A nanobody against a DUF302 domain-containing protein from Bacillaceae

The target sequence: MQFHYTVISPYAMEETLQKTEAALQEDGFGVLWRFDVAEKLQSKGLPFSHELQILEVCNPEEAHRVLAHNMMASYFLPCKIAVYTEREQVHIGMVKPTALISMLDTDELKQFAEDVERRIALAIDKVVQ

The starting nanobody: QVQLVESGGGLVQAGGSLRLSCAASGFTSDINQMAWYRQAPGKEREWVAAIQGYSGSTKYADSVKGRFTISRDNAKNTVYLQMNSLKPEDTAVYYCYVVSDLEYWGQGTQVTVSA

The site comprised a target strand (H4 to I8), the loop residues Q2, P10 and Y11 flanking it, a neighbouring patch at R87, Q89 and H91, and a helix running through R118 and D125 toward V128 and Q129. The nanobody's CDR1 lay along the strand, CDR2 covered the helix and chain end, and CDR3 reached from Q2 to H91. All structures were modelled, and every verdict on binding was a prediction drawn from them, not a measurement. Both chains were numbered sequentially, without an antibody scheme. Each mutation was made in the nanobody, and each mutant was compared with the template, the best design up to that point.

Q52→Y with S55→I, both in CDR2, appeared in the model to impair binding. Q52 and S55 had each hydrogen-bonded to the target's D125. Y52 instead lay against target V7 and V128 and bonded to the I8 backbone, while I55 offered only nonpolar contact to L122 and D125. Depriving the carboxylate of its partners probably cost more than the new contacts repaid, though neither mutation was tested alone.

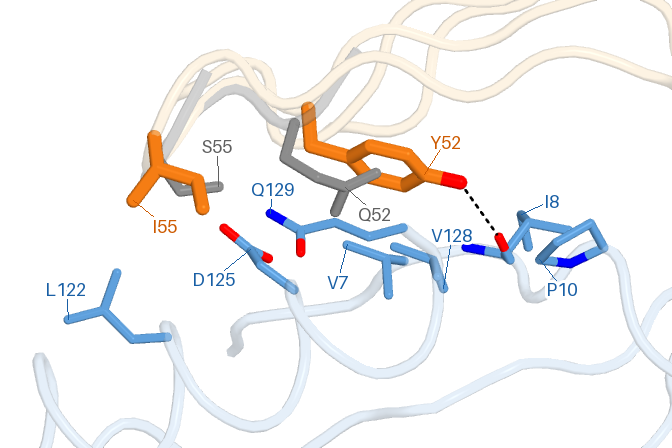
Q52→Y and S55→I near target V7, I8, L122, D125 and V128, with old side chains gray, new ones orange and target residues blue. In every panel, a dashed line is a polar contact in that particular model; the description keeps to bonds found in a majority of the models.

Introducing S29→Y in CDR1 and D101→Q in CDR3 was predicted to lower binding. Both original residues had touched the target's Q2, and the backbone of D101 had bonded to target H4. The mutant could not be placed reliably on the target, so this pair alone did not show which change was responsible.

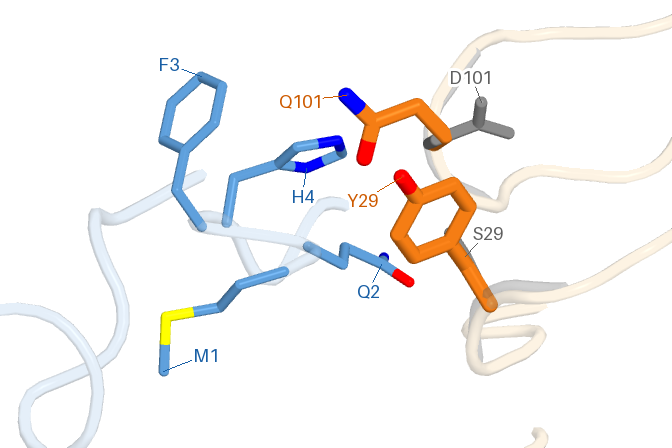
S29→Y and D101→Q beside target M1, Q2, F3 and H4.

According to the prediction, N32→S in CDR1 with Y54→H in CDR2 made the nanobody far worse at holding the target. N32 had bonded to target Q2 and the T6 backbone, while the Y54 ring had rested among Y5, R118, A121 and L122. No dependable complex emerged. Both replacements were smaller and may have left these sites underfilled.

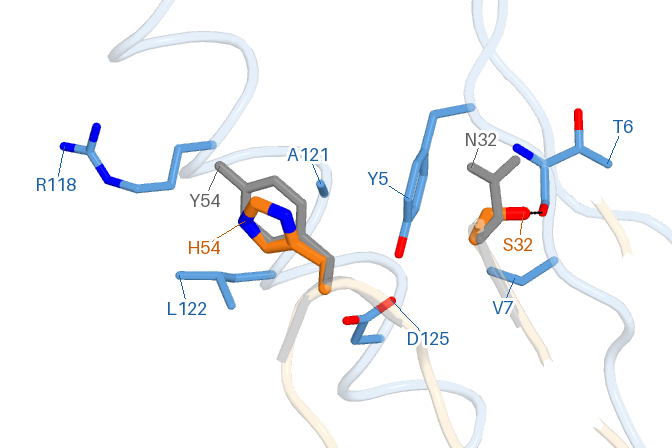
N32→S and Y54→H with target Y5, T6, R118, A121 and L122.

Against the template, the S57→G mutant won on predicted affinity. This CDR2 serine had leaned on the target's Q129, which glycine only grazed. The nanobody's S55 gained a hydrogen bond to Q129, while K59 lost its bond to that residue's backbone. Removing the side chain may have let the loop settle more comfortably around the chain end. G57 was carried forward.

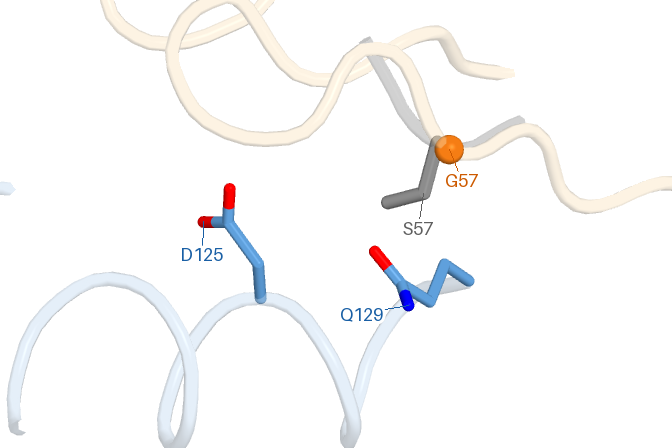
S57→G near target D125 and Q129.

For D30→Q in CDR1, the computed call was no real difference, and D30 stayed. Glutamine kept the backbone hydrogen bond to target Q2 but gave up the salt bridge to K96. That ion pair apparently contributed little, as is common where charges remain exposed to water.

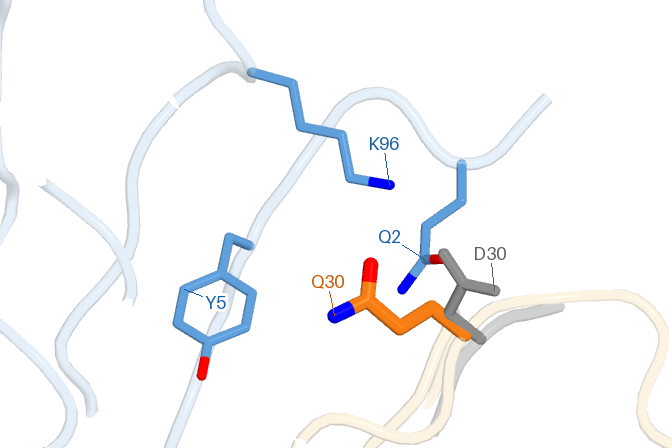
D30→Q with target Q2, Y5 and K96.

S55→V appeared in the model to impair binding severely. The serine had been hydrogen-bonded to target D125 and Q129, and with valine the binding mode became uncertain. Valine has no hydroxyl and adds a branch close to the backbone. Like the earlier isoleucine, it probably suited this polar niche poorly.

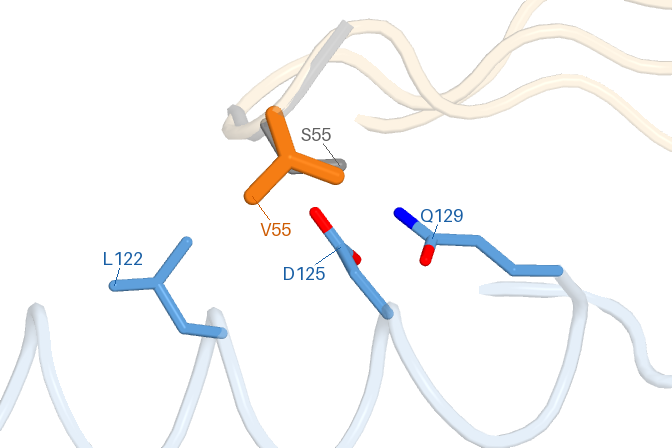
S55→V beside target L122, D125 and Q129.

Introducing K59→I in CDR2 and Y97→L in CDR3 was predicted to raise binding. Isoleucine replaced the lysine's hydrogen bond to target Y11 with nonpolar contact and still lay against V128 and Q129. L97 only brushed target I8, where the tyrosine had rested, but the nanobody's V99 shifted from T6 to I8, and E103 also met I8. This repacking may have helped, although the gain could not be assigned to either mutation. Both entered the template.

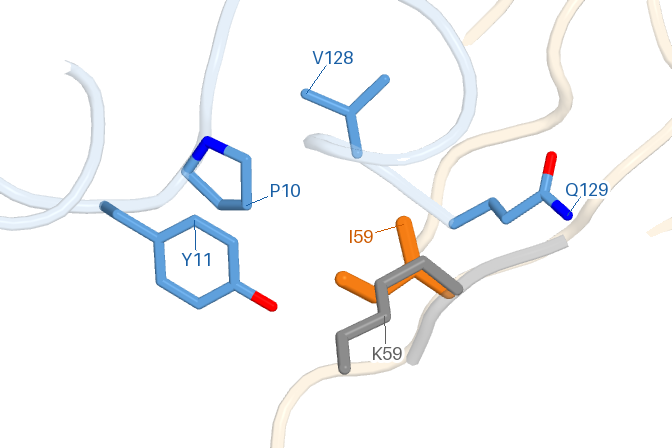
K59→I with target P10, Y11, V128 and Q129.

According to the prediction, S100→N in CDR3 made the nanobody much worse at holding the target. Asparagine kept the backbone bond to target Q2 and even added a side-chain bond, while in CDR1 S29 lost touch with Q2 and D30 lost its salt bridge to K96. The larger residue may have displaced the neighbouring loop, but these contacts did not explain the size of the drop.

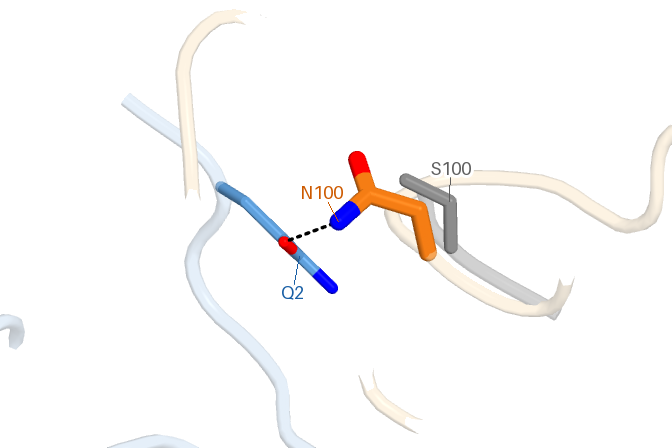
S100→N beside target Q2.

Against the template, the Q33→N mutant lost heavily on predicted affinity. This CDR1 glutamine had lain against target V7 and bonded to the I8 backbone. The mutant gave no trustworthy arrangement. Asparagine carries the same amide on a chain one methylene shorter, which suggested that reach mattered here.

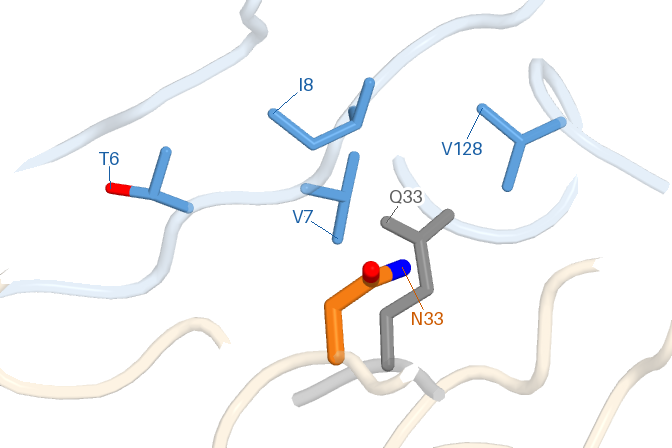
Q33→N with target T6, V7, I8 and V128.

For S29→Y alone, the computed call was about even, and serine was retained. Tyrosine kept the contact with target Q2 and extended to M1, with no evident benefit. This tolerance pointed to D101→Q as the likelier cause of the earlier pair's loss, although the template had changed in between.

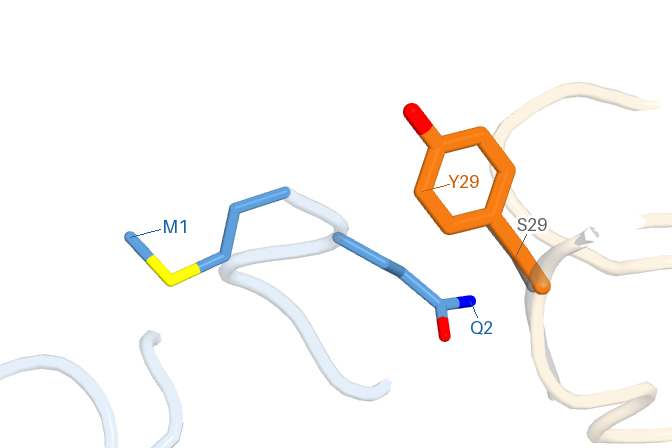
S29→Y beside target M1 and Q2.

I59→F appeared in the model to weaken binding. Phenylalanine still met target V128 and Q129 but lost Y11, and the nanobody's S55 no longer bonded to Q129. The rigid ring probably fitted poorly between Y11 and the chain end.

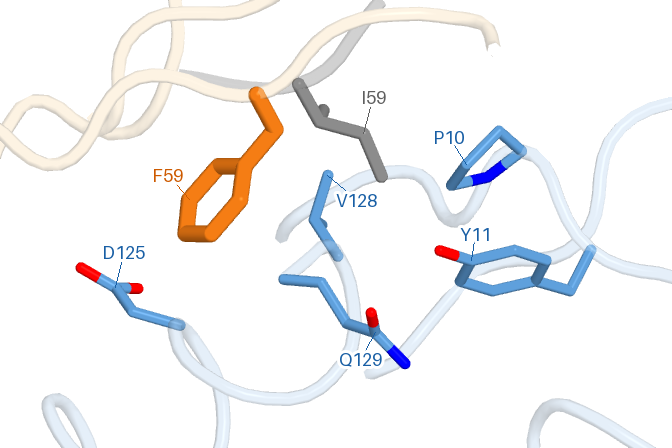
I59→F with target P10, Y11, V128 and Q129.

Introducing Q33→E was predicted to lower binding sharply. The model could not settle on a complex, leaving no reliable counterpart to the glutamine's contacts with target V7 and I8. Glutamate matches glutamine in length, but cannot donate a hydrogen bond and would bring a charge against a nonpolar stretch. Together with the asparagine result, this implied a need for both the length and the neutral amide.

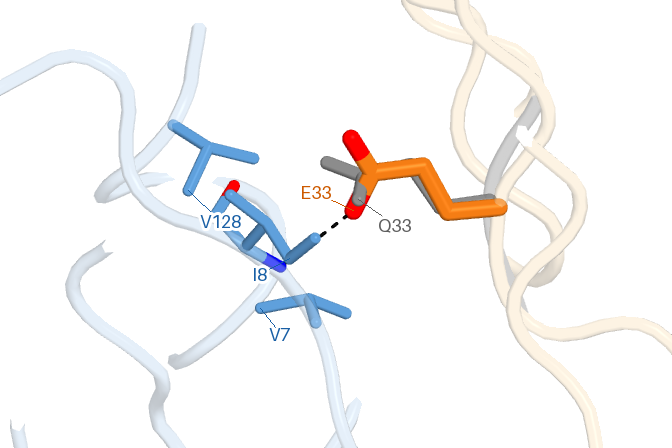
Q33→E with target V7, I8 and V128.

According to the prediction, Q33→T with S55→R left the nanobody far less able to hold the target. No credible docking remained. Threonine was presumably too short to bond to the target's I8 backbone, and arginine, though opposite in charge to D125, may have been too large for the serine's niche. Either could have sufficed, since both positions had already proved sensitive.

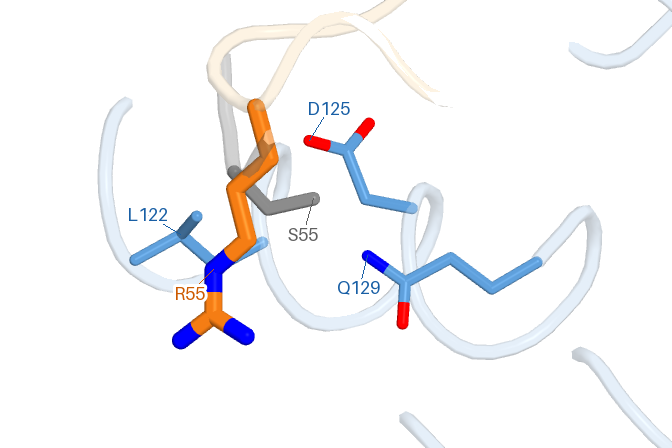
S55→R beside target L122, D125 and Q129.

Against the template, the mutant combining N32→L in CDR1 and T58→Y in CDR2 lost by a wide margin on predicted affinity. N32 had rested on target Y5 and T6 and bonded to the T6 backbone, whereas T58 had scarcely reached Q129. The mutant's placement was unresolved. Leucine, like serine before it, lacked the amide, a plausible common cause, but neither was tried without a second mutation.

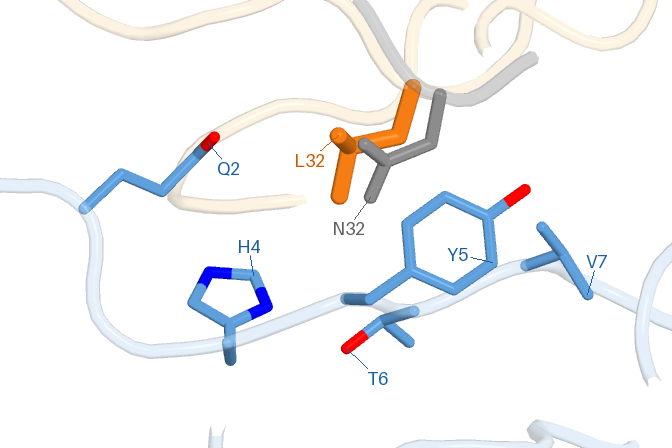
N32→L with target Q2, H4, Y5, T6 and V7.

For I59→D, the computed call was better, and the mutant became the template. Aspartate restored a hydrogen bond to target Y11 while staying against V128 and Q129. Elsewhere, the nanobody's Q52 gained a bond to the D125 backbone, S55 lost its side-chain bond to D125, and N32 eased away from T6. Lysine had also bonded to Y11, so the advantage may have lain in doing so with a short, acidic side chain.

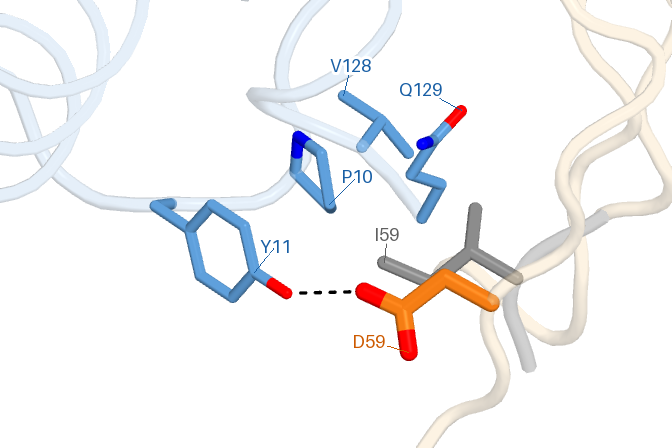
I59→D with target P10, Y11, V128 and Q129.

The best design overall carried S57→G, K59→D and Y97→L. Its modelled interface was confident, and it was predicted to bind far better than the starting nanobody.

Its sequence: QVQLVESGGGLVQAGGSLRLSCAASGFTSDINQMAWYRQAPGKEREWVAAIQGYSGGTDYADSVKGRFTISRDNAKNTVYLQMNSLKPEDTAVYYCLVVSDLEYWGQGTQVTVSA

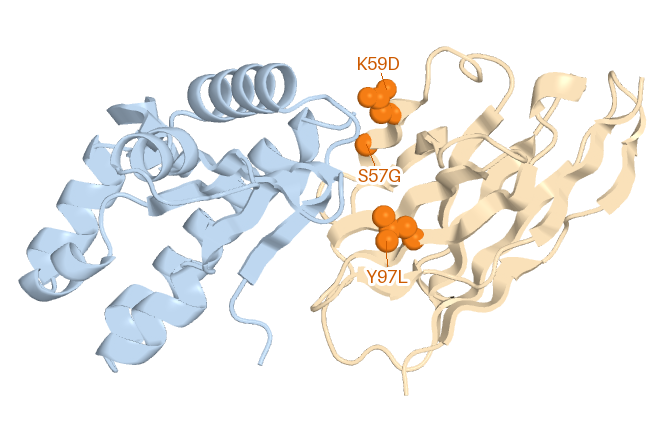
The final complex, with the target pale blue, the nanobody pale orange and the side chains that differ from the start as orange spheres.

Along the target's strand, the predictions favored neutral amides that could bond to the backbone: the nanobody's Q33 at I8 and, less certainly, N32 at T6. Shortening or charging residue 33 was strongly disfavored. At the helix they favored a small hydroxyl at 55, near D125 and Q129, over branched nonpolar residues, and glycine over serine at 57. Q52 and aromatic Y54 seemed worth keeping, though each was changed only in a pair. Between target Y11 and the chain end, position 59 did best with aspartate, and a bulky ring was best avoided.

In CDR3, the predictions favored keeping S100 small and probably retaining D101 beside target Q2 and H4. Leucine at 97 was compatible with V99 and E103 covering I8, while the E103 salt bridge to R87 and the framework contacts of Y37 with Q89 and W47 with P10 persisted untested. Positions 29 and 30 tolerated the changes tried but gained nothing. Overall, the predictions favored side chains of the right length and polarity over added bulk.